# A minibinder for a PilT domain protein, one mutant at a time

The target is a PilT domain-containing protein from the cyanobacterial order Nostocales. Its site is a hydrophobic patch with an acidic rim, formed by helices and loops.

Target sequence: MNRYVIDATVAVKWFIPEINSEKAARLLDGNYELIAPDLLLPEFGNILWQKVQLGEITPETSRRIIYNFKTVMLQTYPSTLLLETAVEMANTLAQTVDECFYLALAFMEECQLVTADRKFYNALKISFFADNLLWVEDIANL

Starting minibinder, 79 residues: MSEAERRRLGKRRAKNVVLMAMHWDGESDISDYIAGLRELRAEDLRPVAAFIDQMGRPGLAEPAAEILVIAEPRDELAA

Computed backbone of the complex, before any changes:
Amino acid sequence: MNRYVIDATVAVKWFIPEINSEKAARLLDGNYELIAPDLLLPEFGNILWQKVQLGEITPETSRRIIYNFKTVMLQTYPSTLLLETAVEMANTLAQTVDECFYLALAFMEECQLVTADRKFYNALKISFFADNLLWVEDIANL
Amino acid sequence: MSEAERRRLGKRRAKNVVLMAMHWDGESDISDYIAGLRELRAEDLRPVAAFIDQMGRPGLAEPAAEILVIAEPRDELAA
Repeated sequence: MNRYVIDATVAVKWFIPEINSEKAARLLDGNYELIAPDLLLPEFGNILWQKVQLGEITPETSRRIIYNFKTVMLQTYPSTLLLETAVEMANTLAQTVDECFYLALAFMEECQLVTADRKFYNALKISFFADNLLWVEDIANL
Repeated sequence: MSEAERRRLGKRRAKNVVLMAMHWDGESDISDYIAGLRELRAEDLRPVAAFIDQMGRPGLAEPAAEILVIAEPRDELAA
């Protein structure tokens, strides 16, 4: 049984058509265990809020997306379990702490973080954590 | 034990040492655990040692730098 860490940008692709939405949707259609740090929730909400502010979606649409998001089988992990590892990673790798919460979960749970962030992926694919990353377009090869 | 299994066990050891380094209290002597990574294949050792060295903690940087020297290909300098 394959396990994947997903971040808020990948989760948004499930509900708002964007580049790689069809690939992200395969994570819902497959027999996969989806996990994330619990900070996924405020990040997901912030993305929806920003899209409403920019006029890309309506508040009614954002409410519908939140309702549907709650139906997804996604296991969250308390950020308190990840904090020390995530901050150490962020300081050492010169990456944001938010990204490193997801990387820390993938590392500790011995699985891959699905990422659509090219800069983060390129910076980390040559690091010790390369095996903890899955580029979003490579989901098609699963 | 097959070579693939030996490599898998080595990567697990590397993971555990990296976690130990990231959670290091600054007091415990973990240099022997870091030095033990010299048993890894050079291509697996190099990223681990580089990460621990990048952490920049004095008690960890010296052991990590020592195993990085071992991990570098010898013939790159001679050829």

All structures and binding effects here come from computation, and none has been observed in an experiment.

The target's Met89, Leu93, Phe107, Phe128 and Phe129 form the patch, bordered by Glu84, Thr85, Glu88, Thr92, Met108, Glu110 and Asp131. The binder meets it with its first and third helices. Each mutant is made from the running best and compared with it. Every substitution is in the binder, and every residue numbered above 79 belongs to the target.

## The first helix and the target's Phe107

May I ask whether Lys15 to Arg, with Asp75 to Glu, weakens the binder's hold? No, the predicted hold becomes firmer. Lys15 lies against the target's Phe107 and forms a salt bridge with Glu110. Arginine still touches both, but trades the bridge for hydrogen bonds to the backbone of Phe107 and Met108, and the binder's Gln54 gains a hydrogen bond to the backbone of Thr92. Position 75 makes no lasting contact either way, so arginine is the likelier contributor, though the pair is not separated. Both substitutions carry forward.

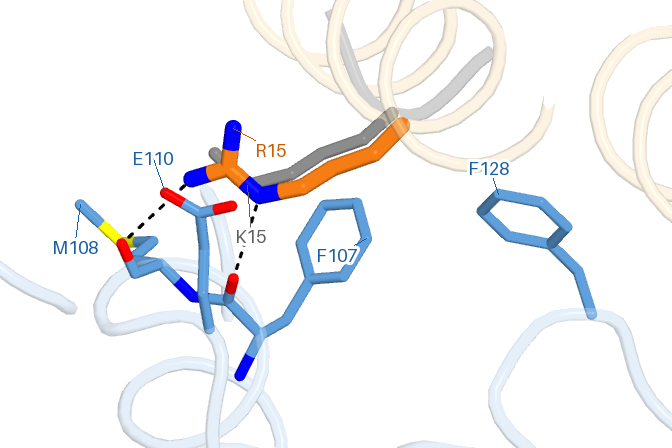
Lys15 to Arg, with the old side chain gray, the new one orange, and the target's Phe107, Met108, Glu110 and Phe128 blue. The close-ups each come from a single predicted structure, whose polar contacts are dashed; the discussion ignores those that don't recur across predictions.

Does Arg15 to Tyr, with Met55 to Leu, cost us anything? Yes, some predicted binding is lost. Tyrosine reaches the target's Phe128 and hydrogen-bonds to Asn132, but gives up arginine's backbone bonds. The shorter Leu55 keeps Thr92 and loses Glu88, while the binder's Phe51 leaves Leu93. Either substitution could be responsible, and neither is kept.

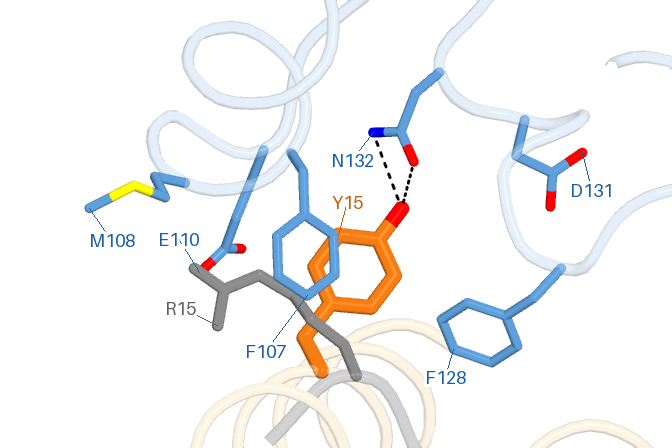
Arg15 to Tyr, near the target's Phe107, Glu110, Phe128 and Asn132.

After Arg15 to Met and His23 to Phe, how well does this binder bind? Probably far less well, as the prediction finds no reliable placement for it. In the running best, Arg15 bonds to the target's backbone and His23 to Thr85. Neither nonpolar replacement can supply those bonds, which may explain the drop.

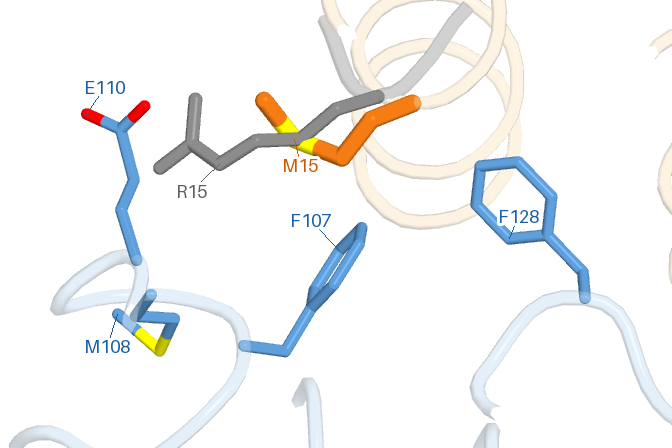
Arg15 to Met, laid onto the earlier pose beside the target's Phe107, Met108 and Glu110.

## Along the target helix from Thr85 to Thr92

Would Met22 to Leu, with Arg57 to Asp, tighten or loosen the grip? It is predicted to loosen it. Met22 spans the target's Thr85, Glu88, Met89 and Phe107. Leucine loses Thr85, although the binder's Val18 picks up Phe129. Position 57 has no stable contact before or after, but an aspartate near Glu88 might be repelled.

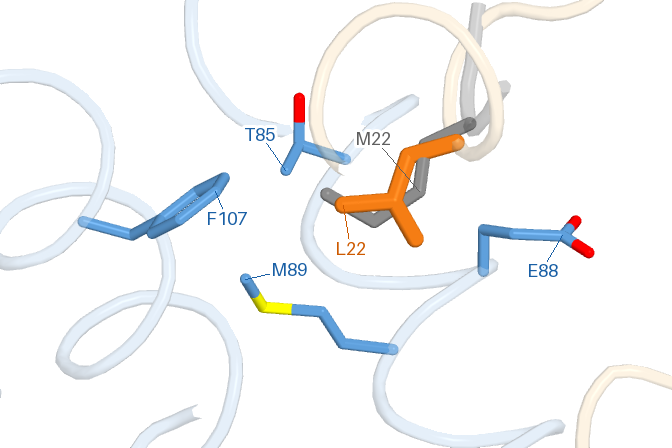
Met22 to Leu, against the target's Thr85, Glu88, Met89 and Phe107.

Would a mutant with Leu19 to Gln and Met55 to Leu outcompete the running best? No, it is expected to lose. Position 19 still touches the target's Phe107, and position 55 still touches Glu88 and Thr92. Elsewhere, the binder's His23 gains a hydrogen bond to Glu84, but Gln54 lets go of Thr92. That loss, or a polar amide against Phe107, could account for the result.

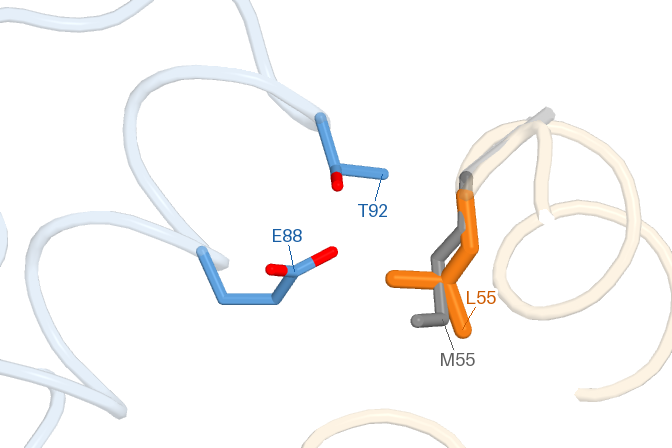
Met55 to Leu, beside the target's Glu88 and Thr92.

Does Met22 to Leu, now paired with Tyr33 to Phe, reduce the hold? No, the modelled hold is firmer, and both substitutions join the running best. Leu22 keeps the target's Glu88 and Met89 while losing Thr85 and Phe107, and the binder's Phe51 gains Phe128. Position 33, in the second helix, stays off the interface. These contacts do not clearly explain why leucine fares differently in this pairing.

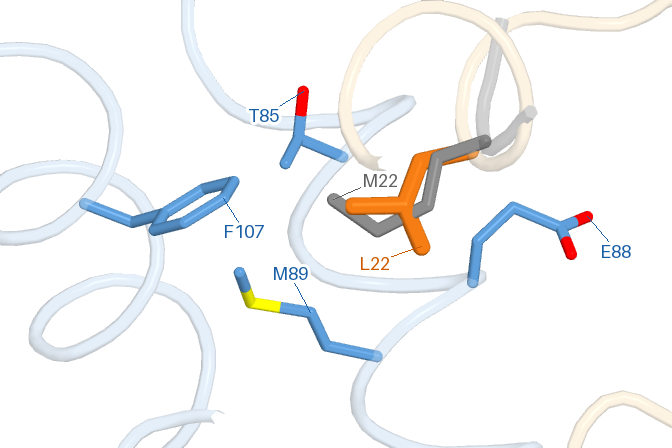
Met22 to Leu, with the target's Thr85, Glu88, Met89 and Phe107.

Is there a price for Arg57 to Asp together with Gly59 to Glu? No, predicted binding holds about level, and the running best stays. Arg57, in a loop, only grazes the target's Glu88, and neither new acid makes a lasting contact. This suggests that both positions are peripheral.

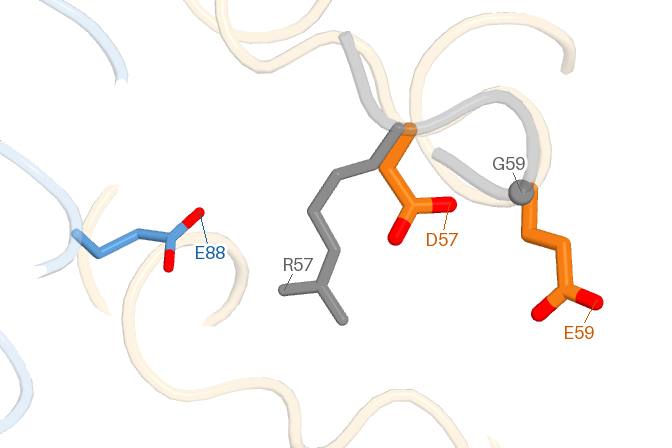
Arg57 to Asp and Gly59 to Glu, with the target's Glu88.

How well does the binder do after Leu22 to Lys and Gln54 to Phe? Far worse, by prediction, with no dependable bound structure. Lysine would bring a charge to where leucine rests on the target's Met89, and phenylalanine cannot make glutamine's hydrogen bond to Thr92. Either could be enough.

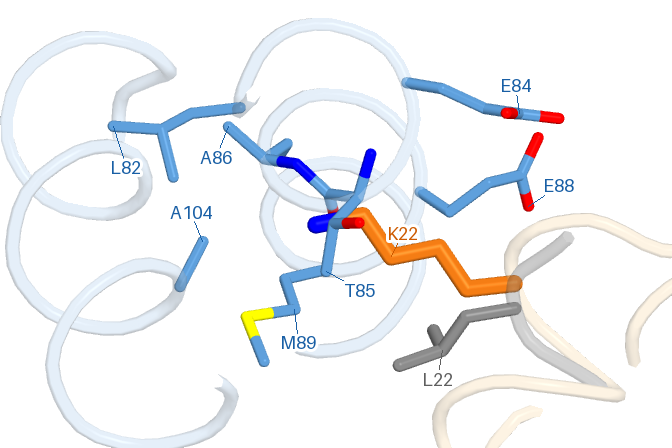
Leu22 to Lys, laid onto the earlier pose near the target's Thr85, Glu88 and Met89.

## Around the target's aromatic rings

Would Arg15 to Lys, with Gln54 to Ala, make the grip tighter or looser? Looser, in the model. Lysine restores the salt bridge to the target's Glu110 but loses the backbone bonds. Alanine scarcely reaches Thr92, and the binder's Phe51 slips off Phe128. The salt bridge apparently cannot make up for these losses.

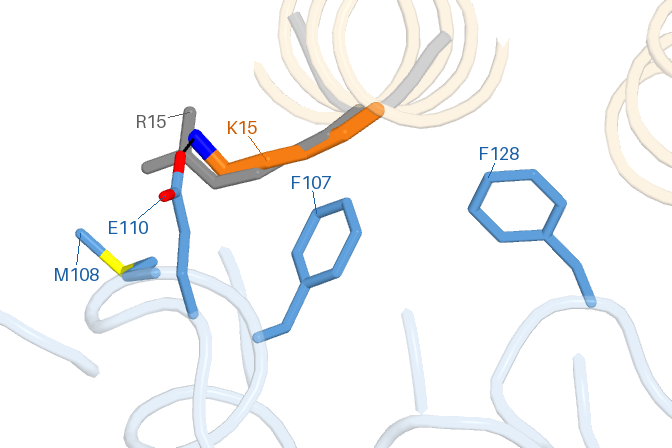
Arg15 to Lys, beside the target's Phe107, Met108, Glu110 and Phe128.

Would the Val18 to Tyr mutant beat the running best to the target? No, it is predicted to lose badly, and no convincing complex emerges. Valine nestles against the target's Phe107 and Phe128, where a large ring with a hydroxyl probably has no room. As the only substitution, it accounts for the whole effect.

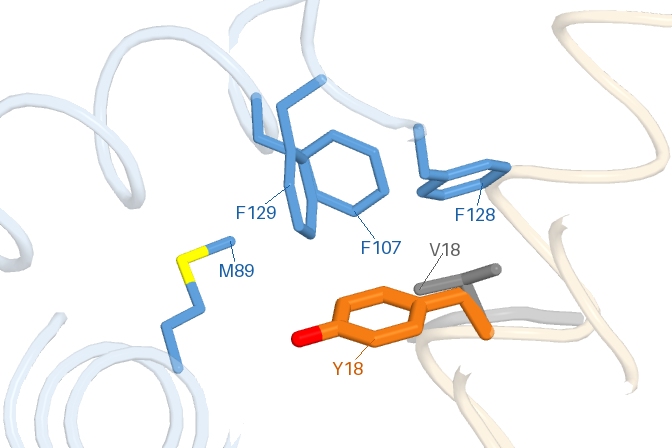
Val18 to Tyr, among the target's Met89, Phe107, Phe128 and Phe129.

Do Arg15 to Met and Phe51 to Arg weaken the hold? Yes, the computed hold is greatly reduced, and the binder's placement becomes uncertain. Phe51 normally lies against the target's Thr92, Phe128 and Phe129, where burying a charge is probably costly. Methionine also removes the hydrogen-bond donors at position 15, so the blame cannot be divided.

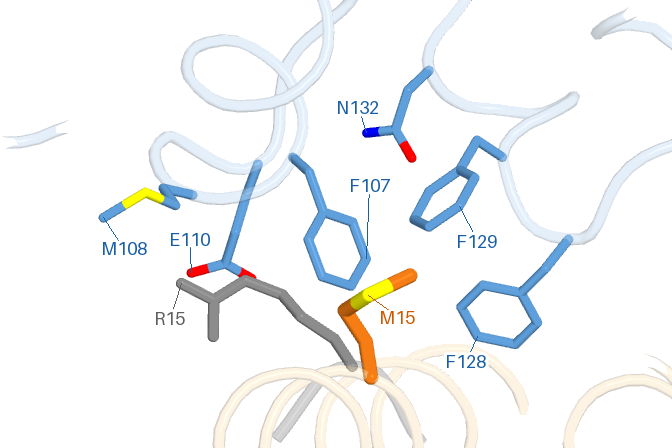
Arg15 to Met, laid onto the earlier pose near the target's Phe107, Met108, Glu110 and Phe128.

## The polar rim and its neighbours

Does Arg57 to Lys cost any binding? No, predicted binding is about the same, and arginine stays. Lysine turns a glancing contact with the target's Glu88 into a salt bridge. Such bridges often add little at an edge, where water competes for both charges.

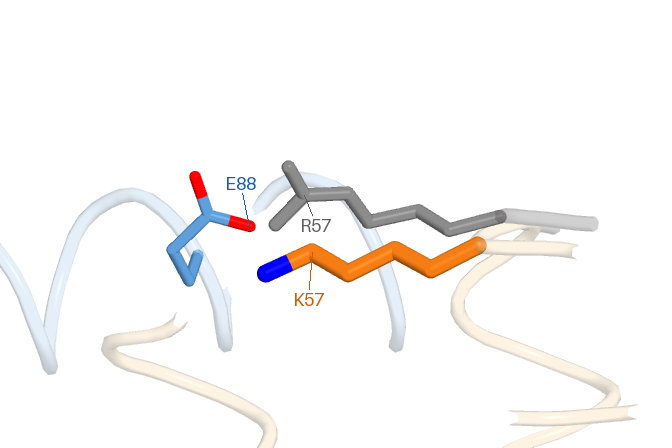
Arg57 to Lys, beside the target's Glu88.

After Leu22 to Phe and Arg57 to Glu, how well does it bind? About as well as before, the prediction suggests, so neither is adopted. Phenylalanine adds the target's Thr85 and Phe129 to leucine's contacts, Glu57 leaves Glu88, and the binder's Arg12 settles against Glu110. Position 22 seems to have room for a ring, though the pair brings no net gain.

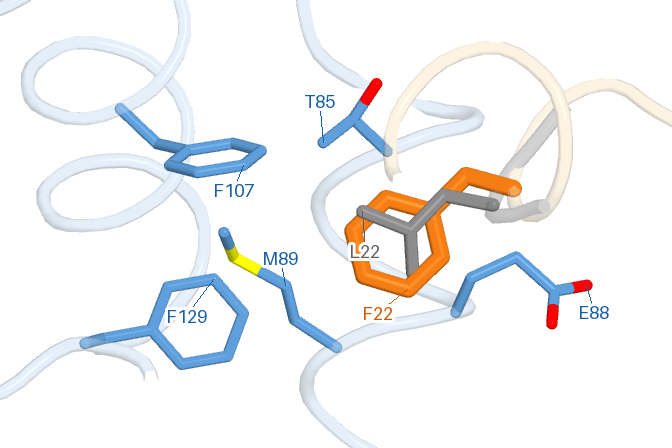
Leu22 to Phe, with the target's Thr85, Glu88, Met89, Phe107 and Phe129.

Would Arg12 to Asn, with Gln54 to Trp, tighten or loosen the grip? The modelled grip loosens sharply, leaving no trustworthy arrangement. Arg12 only brushes the target's Glu110, whereas Gln54 bonds to the backbone of Thr92. Bulky tryptophan is therefore the stronger suspect, although losing a positive charge may also matter.

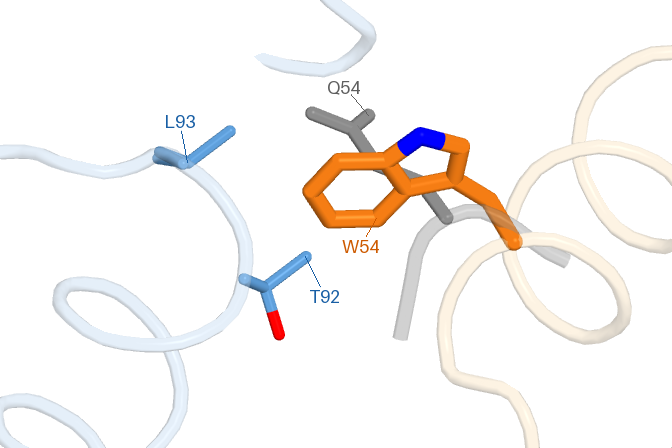
Gln54 to Trp, beside the target's Thr92 and Leu93.

Could a mutant with Arg15 to Lys and Gln54 to Leu outcompete the running best? No, it is expected to fall behind. Lysine again pairs with the target's Glu110, and leucine still rests on Thr92, but both positions lose their hydrogen bonds to the backbone. Since their packing survives, those bonds look like the missing ingredient.

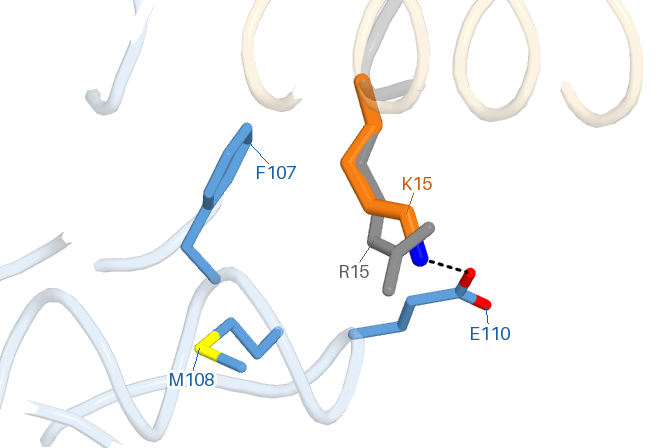
Arg15 to Lys, with the target's Phe107, Met108 and Glu110.

Does His23 to Gln reduce how well the binder holds on? No, the predicted hold becomes firmer, and Gln23 enters the running best. Glutamine keeps the hydrogen bond to the target's Thr85 and drops the contact with Glu84, while the binder's Leu22 now reaches Thr85 and Phe107. The flexible amide may let this end of the helix seat more snugly than the ring does.

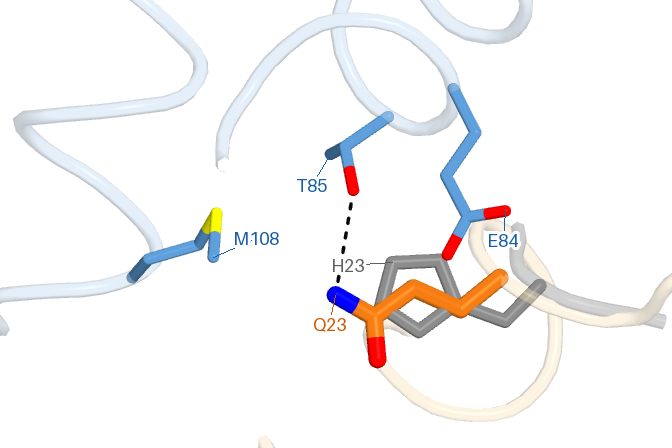
His23 to Gln, near the target's Glu84, Thr85 and Met108.

## The hydrophobic centre and the helices behind it

Do Val18 to Ile and Leu22 to Arg cost us anything? Yes, much predicted binding is lost, and the model cannot place the binder with confidence. Val18 sits among the target's Phe107, Phe128 and Phe129, where even one more carbon might crowd. Arginine would put a charge where Leu22 covers Met89 and Phe107. Isoleucine is not tried alone, so its share is unknown.

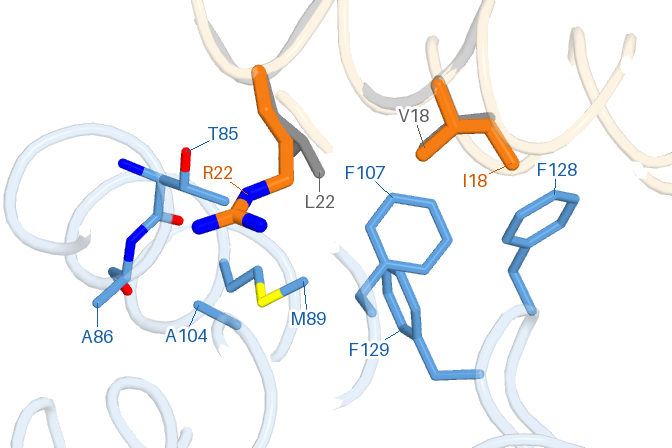
Leu22 to Arg and Val18 to Ile, laid onto the earlier pose by the target's Met89, Phe107, Phe128 and Phe129.

With Phe33 to Tyr and Gly59 to Ala, how well does it bind? Predicted binding is about as good as before, and the running best is unchanged. Neither position engages the target before or after. The result cautions against crediting Phe33 alone for the earlier gain.

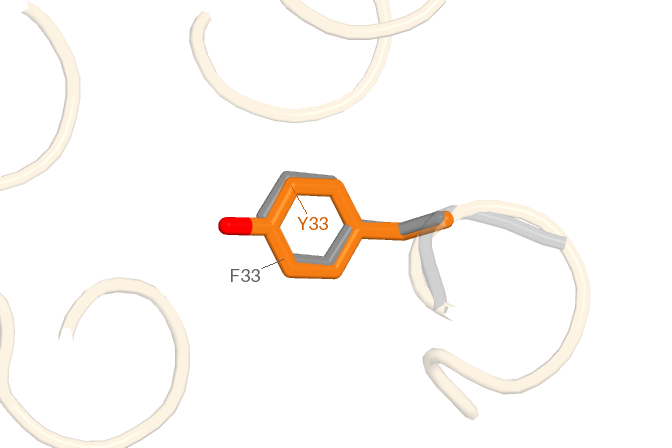
Phe33 to Tyr, with no target residue close enough to draw.

Would Leu19 to Ser, with Pro47 to Phe, tighten or loosen the grip? It is predicted to loosen it greatly. Serine still touches the target's Phe107 but offers little hydrophobic surface. Pro47 rests against Phe128, whereas phenylalanine only skims it and Ile126. The binder's Ala14 gains Phe128, but Phe51 loses it and Gln23 loses its bond to Thr85, suggesting that the interface shifts. Neither substitution is kept.

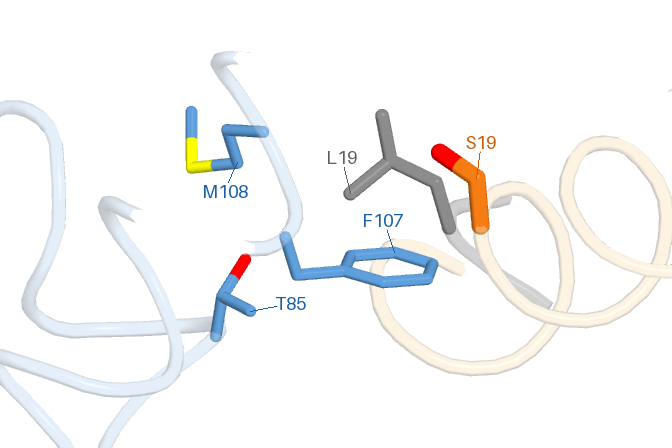
Leu19 to Ser, beside the target's Thr85, Phe107 and Met108.

## The whole interface

The best design overall carries Lys15 to Arg, Met22 to Leu, His23 to Gln, Tyr33 to Phe and Asp75 to Glu. It is predicted to bind far better than the start, and its interface is modelled with confidence.

Final sequence: MSEAERRRLGKRRARNVVLMALQWDGESDISDFIAGLRELRAEDLRPVAAFIDQMGRPGLAEPAAEILVIAEPREELAA

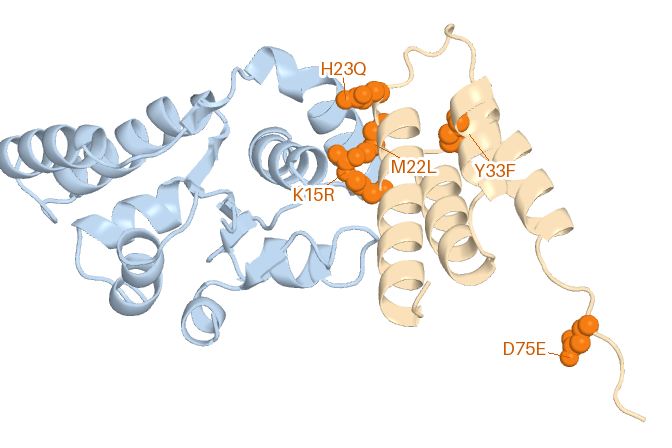
The final complex, with the target pale blue, the binder pale orange, and side chains that differ from the start as orange spheres.

The predictions favor a closely fitted hydrophobic centre. The binder's compact Val18 sits among the target's Phe107, Phe128 and Phe129, supported by Leu19, Pro47, Val48 and Phe51, with Met55 across Glu88 and Thr92. Binder position 22 suits a nonpolar side chain over Met89, whether leucine or, apparently, phenylalanine.

Around that centre, they favor hydrogen bonds from the binder's Arg15 to the backbone of Phe107 and Met108, from Gln54 to the backbone of Thr92, and from Gln23 to Thr85. The binder's Lys11, Arg12 and Arg57 form salt bridges with Asp131, Glu110 and Glu88 respectively, though position 57 appears fairly tolerant.

The clearest thing to avoid is tyrosine at binder position 18. Less directly, since the evidence comes from paired substitutions, the predictions also disfavor positive charges at 22 or 51, polar residues at 19, aromatic rings at 47 or 54, and giving up the bonds that positions 15 and 54 make to the target's backbone.